# A minibinder against bacterial ammonia monooxygenase

The target was a bacterial protein annotated as ammonia monooxygenase, or possibly one domain of it. Its site comprised an exposed strand edge, a neighbouring strand and the surrounding loops.

Target sequence: MPKIMEAAGKLNWTFFCPGCQHHHGISTIPPGPVWIFNGDVNSPTFSPSLMVKRGPKCDPVTHLAPKGAPGQVCHSFIRGGKIQFLNDCTHELAGQTVDMVDED

Starting minibinder, 88 residues: GFNMTIEDALNIKTYEGLGEAQREIFRALKRGEISADQVIDFELAIAEKYFPVDSPLFEGVPPFKHLSEKQKKETKAEMRELLERMAQ

This is the structural model for those sequences.
Amino acid sequence: MPKIMEAAGKLNWTFFCPGCQHHHGISTIPPGPVWIFNGDVNSPTFSPSLMVKRGPKCDPVTHLAPKGAPGQVCHSFIRGGKIQFLNDCTHELAGQTVDMVDED
Amino acid sequence: GFNMTIEDALNIKTYEGLGEAQREIFRALKRGEISADQVIDFELAIAEKYFPVDSPLFEGVPPFKHLSEKQKKETKAEMRELLERMAQ
């Protein structure tokens, strides 16, 4: 089963991140940051690492974040169909290695 | 042959020019004119200058400077192996 899906545009690969509970994009095409890809959608490796930053979590009703709230970080290696989360992730899977989720 | 320096790549003024430079770097690798390590140096320098990790405009960036020295060494070895396979 593939672990990644091709998408249109600069971020031409997508995958579900179980740490962030949504999809991330990766680019293997210029211009801009380019990841080197092993070409295996069933056991993908992208190099170097991936860091995704987002703003602070917001209250789902008010759409406001607490003043001074820290941003969200997801920092990982994607190797052989696994995601190795580094310790600087702000989610509950920080420091853990998990299998990538199959894409339908 | 291939004659672009790191300094040349770091002085590109347009997004389209950057794309053409990067495509030429990968073509030169395929032609055997530069090594995988040279590609790594180009791509990491480009990422560091044009796409800093704390930019709100990009979701994913290769934040090489935030890795330990051991992780950097392992990551460069990984990039080299992948690039060498691409060049076959």
């Amino acid at each position: 089963m593939p672990k990644i899906m091709e998408a249109a545009g600069k971020l031409n690969w997508t995958f579900f991140c179980p740490g962030c509970q949504h999809h991330h994009g990766i680019s293997t095409i210029p211009p801009g940051p380019v990841w080197i890809f092993n070409g295996d959608v069933n056991s993908p490796t992208f190099s170097p690492s991936l860091m995704v930053k987002r703003g602070p979590k917001c209250d789902p009703v008010t759409h406001l974040a607490p003043k001074g709230a820290p941003g969200q970080v997801c920092h990982s290696f994607i190797r052989g169909g696994k995601i190795q989360f580094l310790n600087d992730c702000t989610h509950e899977l920080a420091g853990q290695t998990v299998d990538m989720v199959d894409e339908d | 042959g291939f004659n672009m320096t790191i300094e040349d790549a770091l002085n590109i003024k347009t997004y389209e020019g950057l794309g053409e430079a990067q495509r030429e770097i990968f073509r030169a690798l395929k032609r055997g004119e530069i090594s995988a390590d040279q590609v790594i140096d180009f791509e990491l320098a480009i990422a560091e200058k044009y796409f800093p990790v704390d930019s709100p405009l990009f979701e994913g960036v290769p934040p090489f400077k935030h890795l330990s020295e051991k992780q950097k060494k392992e990551t460069k070895a990984e990039m080299r192996e992948l690039l060498e396979r691409m060049a076959q």

All structures and effects on binding here were computed, so they are plausible estimates rather than measurements.

Binder helix 2 lay against the target loop P30–P33, a short binder strand paired with target M51, and helix 4 crossed target I36, S47, P48, F77 and R79. Below, residues belong to the binder unless marked as the target's.

## The strand edge and adjoining loops

The first candidate combined E to H at position 43, E to G at position 59 and Q to E at position 71. E43 had grazed target V34, E59 had met target V52 and formed a salt bridge with target R54, and Q71 had rested on target F77. Predicted affinity increased, and this became the current lead. H43 settled against target V34 and E71 stayed on target F77, while G59 gave up the salt bridge. Histidine's flat ring may have improved packing, but its contribution was not isolated.

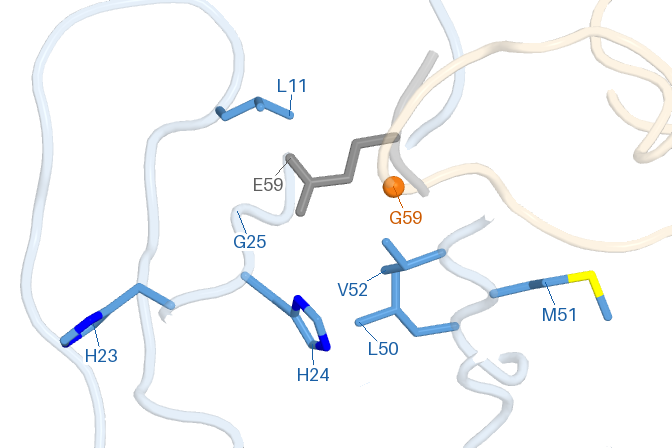
E to G at position 59 near target G25, M51 and V52, with the old side chain gray, the new orange and target residues blue. In every panel, a dashed line is a polar contact in that particular model; a bond that most other predictions lack is treated as absent in the text.

Next came R to F at position 23, G to E at position 59 and P to S at position 62. R23 had touched target P30, G59 had made only glancing contacts, and P62 had nestled against target S49–M51 and H75. Predicted affinity decreased sharply. E59 and S62 made new hydrogen bonds and F23 stayed on target P30, although Y15 lost its bond to the target P31 backbone. These contacts did not explain so large a decline.

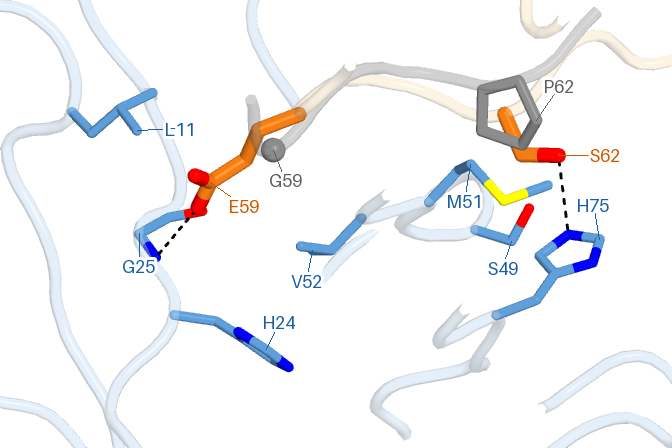
P to S at position 62 and G to E at position 59, near target G25, S49, V52 and H75.

Another candidate carried R to A at position 23, F to E at position 51 and G to S at position 59. R23 and F51 had covered target P30, G32 and P33, while G59 had skimmed the strand edge. The set was predicted to destabilize the complex. A23 and S59 made little contact and E51 none that lasted. Lost loop packing was a likely cause, although Y50 moved in.

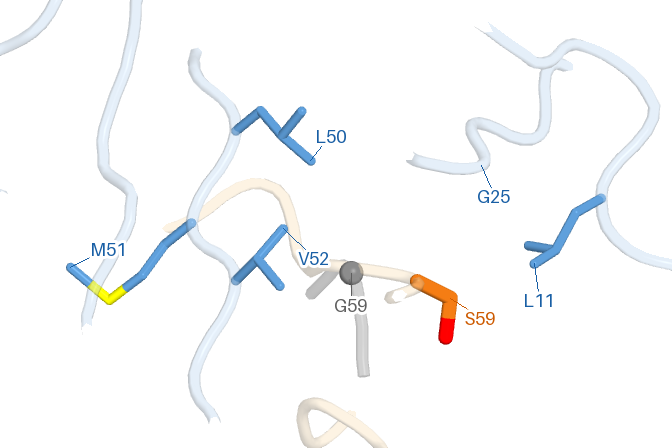
G to S at position 59, near target L11, G25 and V52.

## Helix 4 and its surroundings

Helix 4 received E to D at position 71, T to A at position 75 and E to R at position 78. E71 and T75 had touched target F77 and P48, respectively. E78 had hydrogen-bonded to target S47 and formed a salt bridge with target R79. A large decrease in predicted affinity followed, and the binder could not be placed reliably. Repulsion between R78 and target R79 may have contributed.

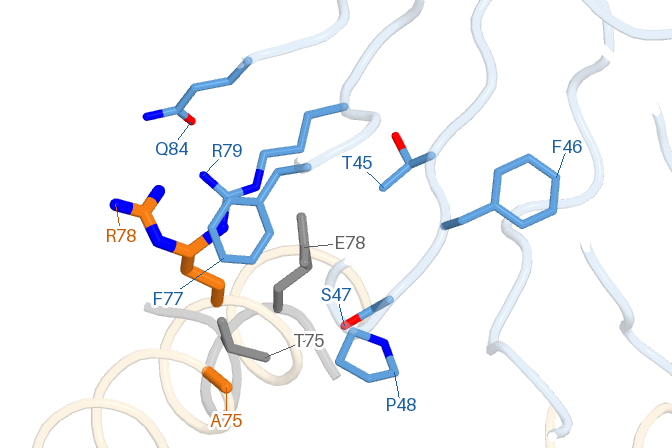
E to R at position 78 and T to A at position 75, near target S47, P48 and R79.

D to Q at position 54, E to N at position 78 and L to I at position 82 came together. D54 had lacked a steady partner, E78 had held target S47 and R79, and L82 had lain on target I36 and N38. Predicted affinity decreased. Q54 brushed target M51 and I82 kept leucine's partners, but N78 scarcely reached glutamate's. A shorter, neutral side chain probably served poorly there, even though E74 took up a salt bridge with target R79.

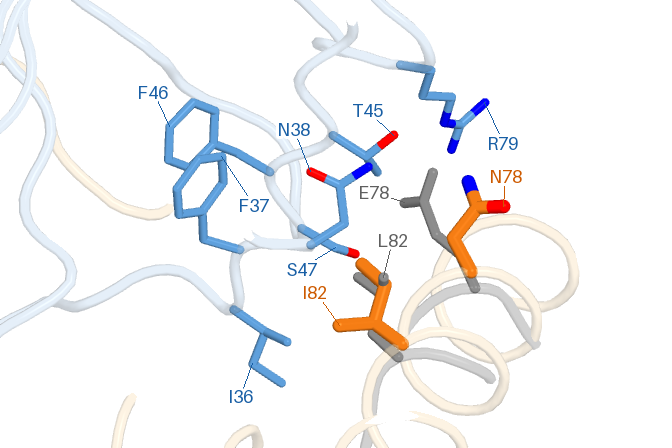
L to I at position 82 and E to N at position 78, near target I36, S47 and R79.

The next candidate joined G to E at position 60, P to G at position 62 and E to Q at position 78. G60 had paired with the target M51 backbone, P62 had packed alongside, and E78 had bridged to target R79. These substitutions were predicted to destabilize the complex. E60 preserved the pairing and Q78 still bonded to target S47, but the salt bridge and proline's packing disappeared. The missing charge or a floppier strand could have been responsible.

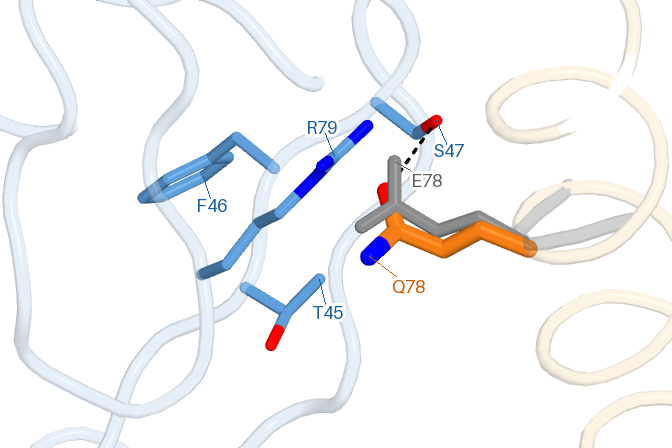
E to Q at position 78, near target T45, S47 and R79.

E to Q at position 78 was also tried with G to L at position 19 and L to A at position 82. G19 had sat close to target P30 and P31, while E78 and L82 had engaged target R79 and I36, respectively. Predicted affinity decreased steeply, leaving no dependable model of the complex. Crowding at position 19 may have compounded weaker helix 4 contacts.

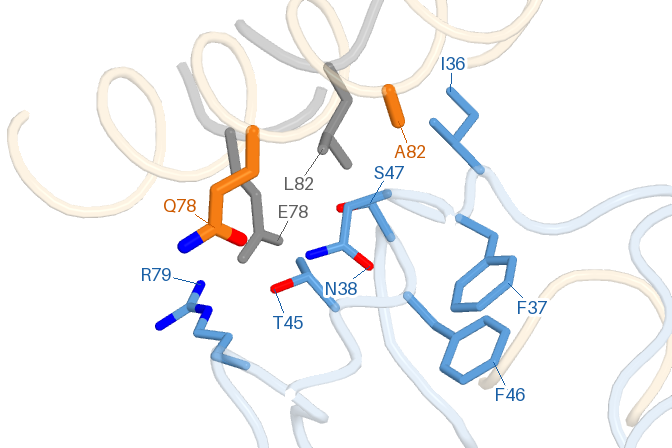
E to Q at position 78 and L to A at position 82, near target I36, N38 and R79.

A single substitution, L to E at position 67, altered a loop residue resting on target F77. Predicted affinity was essentially unchanged, and the current lead stayed. E67 retained that contact and added hydrogen bonds to target S49, whose benefit may have been offset by the cost of stripping water from a carboxylate.

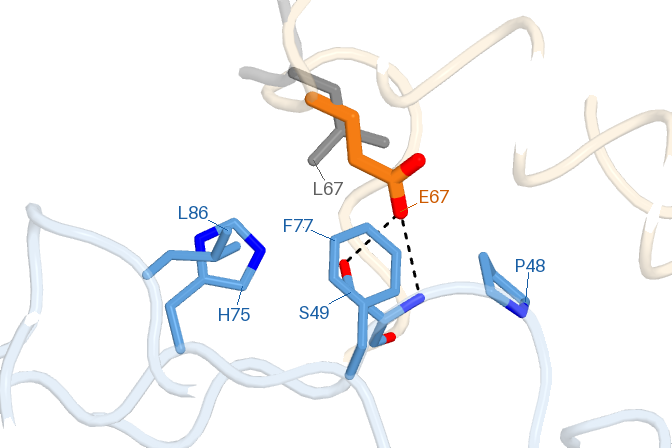
L to E at position 67, near target S49 and F77.

H to L at position 43, G to I at position 60 and E to K at position 78 replaced partners of target V34, M51 and R79, respectively. The combination was predicted to destabilize the complex greatly, and no trustworthy arrangement emerged. A positive charge facing target R79 was again a plausible cause, though not isolated.

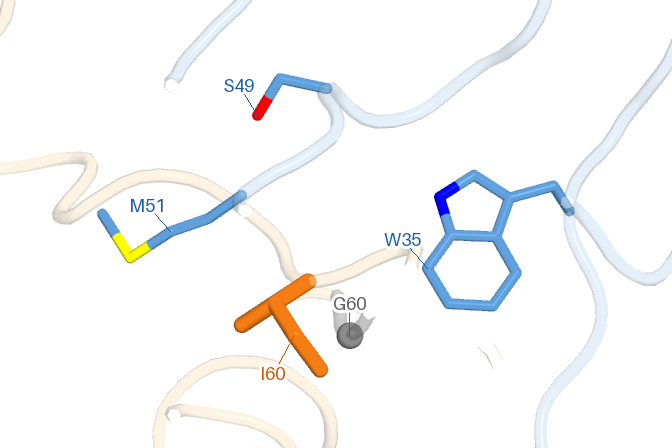
G to I at position 60, near target W35, S49 and M51.

Another candidate brought Q to A at position 22, F to L at position 58 and E to M at position 74. Q22 had hydrogen-bonded to the target G32 backbone, whereas F58 and E74 had only grazed target V52 and R79. Predicted affinity decreased markedly. The binder's placement became uncertain, so loss of the Q22 bond remained a tentative explanation.

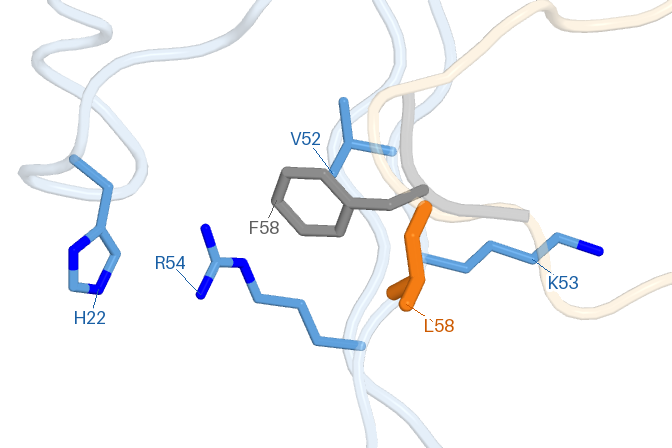
F to L at position 58, near target V52, K53 and R54.

E to P at position 78 changed only the partner of target T45, S47 and R79. It was predicted to destabilize the complex severely. P78 made neither the hydrogen bond nor the salt bridge. Proline also lacks the backbone NH that a helix needs, so distortion may have added to the loss.

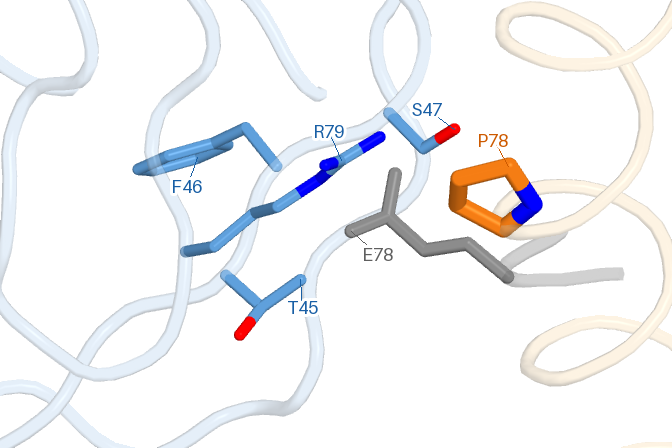
E to P at position 78, near target T45, S47 and R79.

## Packing along the strand and helix

P to N at position 62 replaced the ring lying against target S49–M51 and H75. Predicted affinity held roughly steady, and the substitution was not kept. N62 merely brushed target P48, but P63 gained contact with target S49, perhaps compensating.

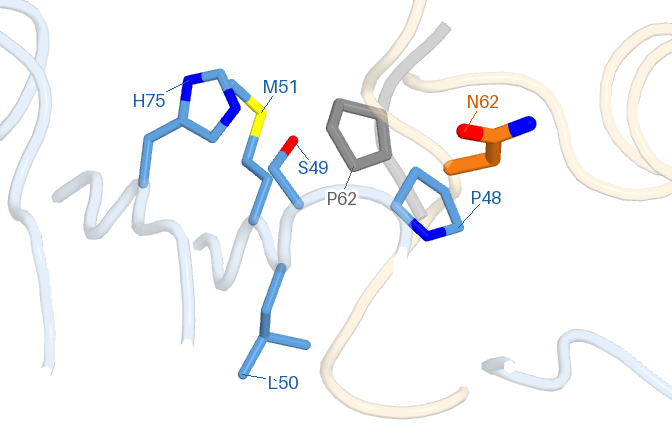
P to N at position 62, near target P48, S49 and H75.

R to K at position 23, M to A at position 79 and L to M at position 83 followed. R23 had touched target P30, M79 had spanned target I36, S47 and P48, and L83 had met target I36. There was a large decrease in predicted affinity. K23 and M83 kept those partners while A79 hardly reached the surface, suggesting an unfilled gap where methionine had been.

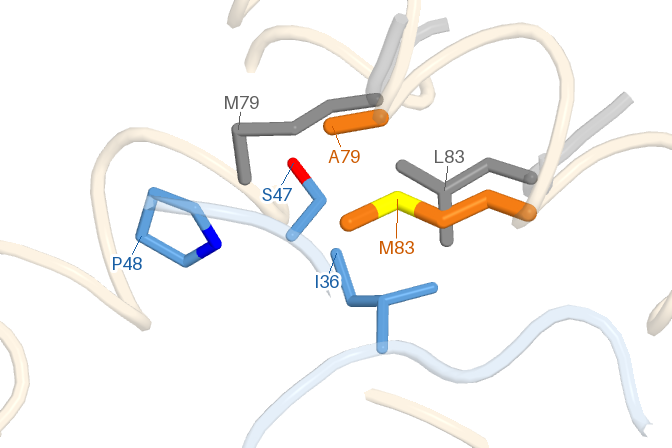
M to A at position 79 and L to M at position 83, near target I36, S47 and P48.

On its own, G to E at position 59 restored the starting residue where glycine had skimmed target G25 and V52. Predicted affinity barely moved, and the current lead kept glycine. E59 bonded to the target G25 backbone while contacts elsewhere shifted. The first candidate's gain therefore probably owed little to this position.

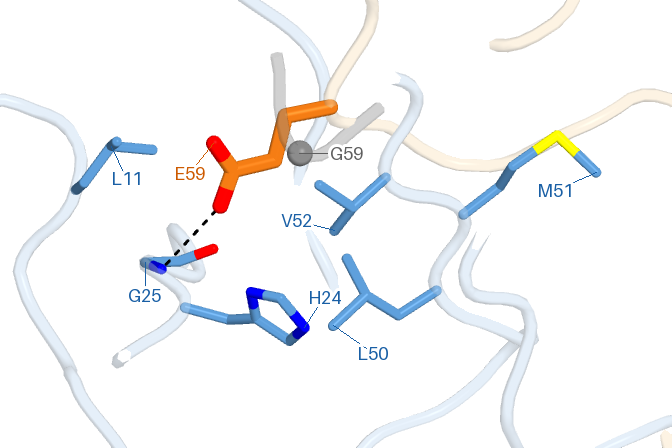
G to E at position 59, near target G25 and V52.

L to F at position 82 enlarged the residue seated on target I36 and N38. This was predicted to destabilize the complex strongly, and no reliable binding geometry remained. The rigid aromatic ring was probably too bulky for the space leucine had filled.

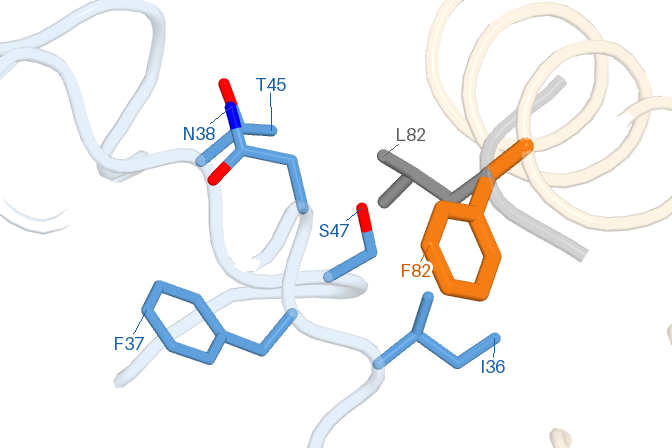
L to F at position 82, near target I36, N38 and T45.

## The paired strand and the loop around target P33

P to D at position 63 changed a strand residue that had no persistent target contact in the current lead. The substitution was predicted to stabilize the complex and was carried forward. D63 paired with the target S49 backbone, lay against target M51 and hydrogen-bonded to target H75. Backbone pairing with target M51 shifted from G60 to V61, and D54 gained a salt bridge with target K53. Replacing proline supplied a backbone NH, which probably helped extend the pairing.

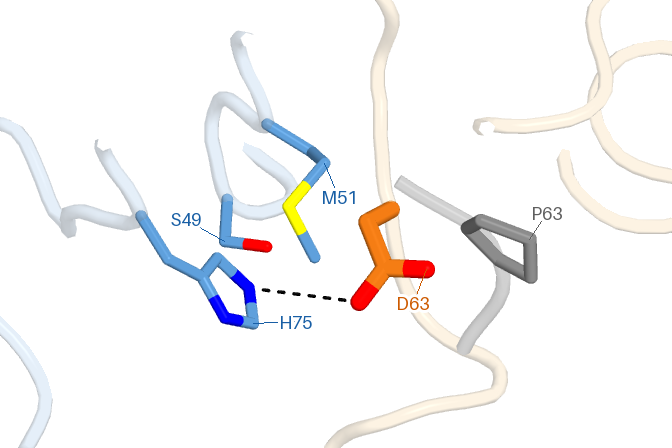
P to D at position 63 near target S49, M51 and H75, with the old binder laid onto the new pose.

F to Y at position 58 added a hydroxyl to a ring now resting on target P33. Predicted affinity stayed level, so phenylalanine remained. Y58 made the same contact, and its hydroxyl apparently added nothing.

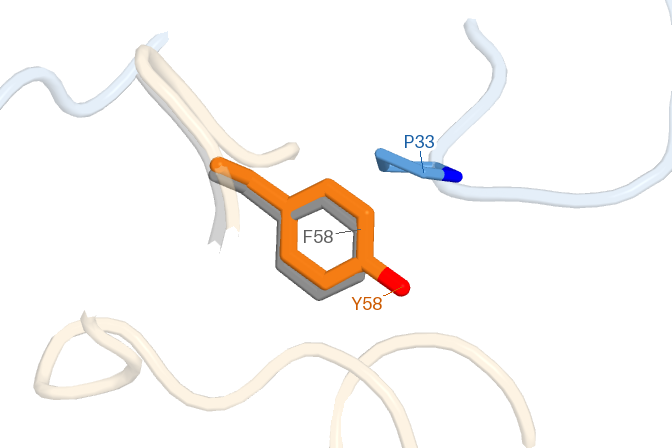
F to Y at position 58, beside target P33.

F to S at position 51 removed a ring from target G32 and P33. The complex was predicted to be about as stable as before, and the current lead stood. S51 found no lasting partner, but Y50 reached target G32 and both Q22 and F26 reached target V34, possibly covering the loss.

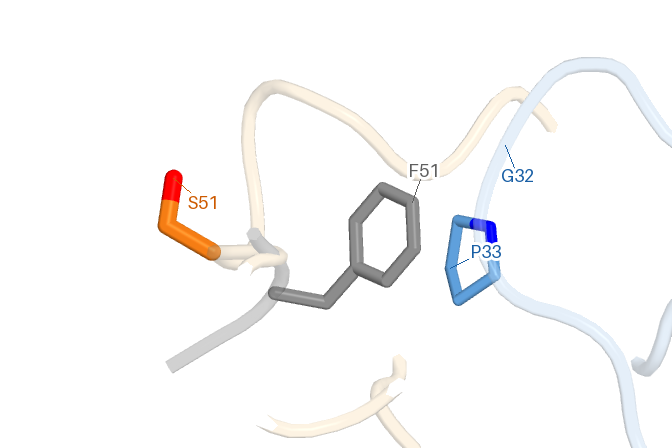
F to S at position 51, near target G32 and P33.

V to I at position 61 enlarged the residue paired with the target M51 backbone. Predicted affinity showed no clear change, and valine was retained. I61 kept the hydrogen bond and added packing on target M51, suggesting that the backbone mattered more here than extra bulk.

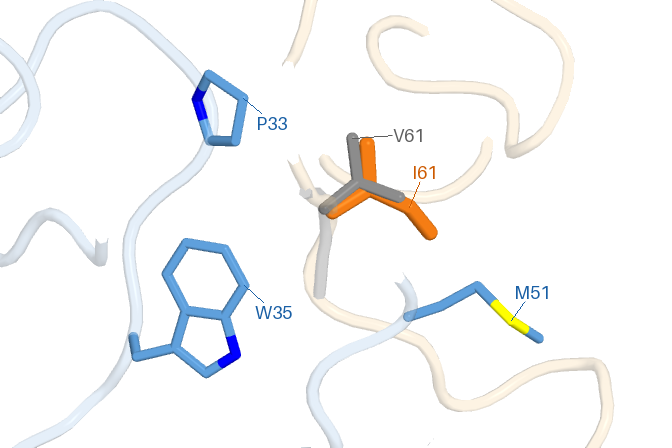
V to I at position 61, near target P33, W35 and M51.

## The whole interface

The best design carried E to H at position 43, E to G at position 59, P to D at position 63 and Q to E at position 71. Its predicted affinity was far above that of the start, and its interface was modelled with confidence.

Final sequence: GFNMTIEDALNIKTYEGLGEAQREIFRALKRGEISADQVIDFHLAIAEKYFPVDSPLFGGVPDFKHLSEKEKKETKAEMRELLERMAQ

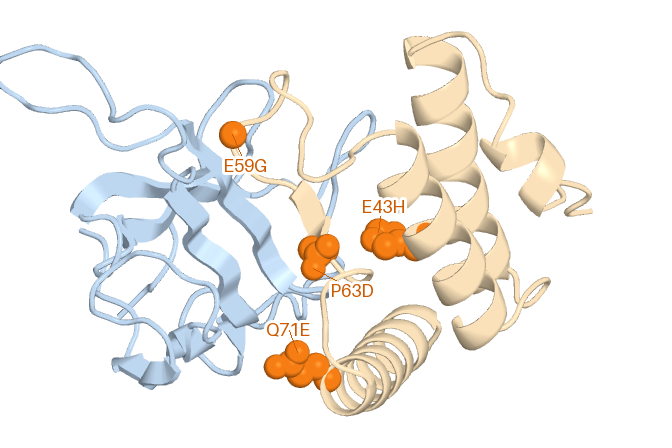
The final complex, with the target pale blue, the binder pale orange and side chains differing from the start as orange spheres.

The predictions favored a binder strand pairing with target M51 and S49 through positions 61 and 63, with aspartate rather than proline at 63 to engage target H75. On helix 4 they favored glutamate at 78 facing target S47 and R79, and leucine at 82 against target I36. Combined substitutions gave less direct support to a long nonpolar side chain at 79, and to Q22, R23 and H43 along target P30–V34. Positions 51, 58, 59, 61, 62 and 67 each tolerated the single substitution tried. The clearest things to avoid were proline at 78 and an aromatic ring at 82, and every candidate that removed the negative charge at 78 lost predicted affinity.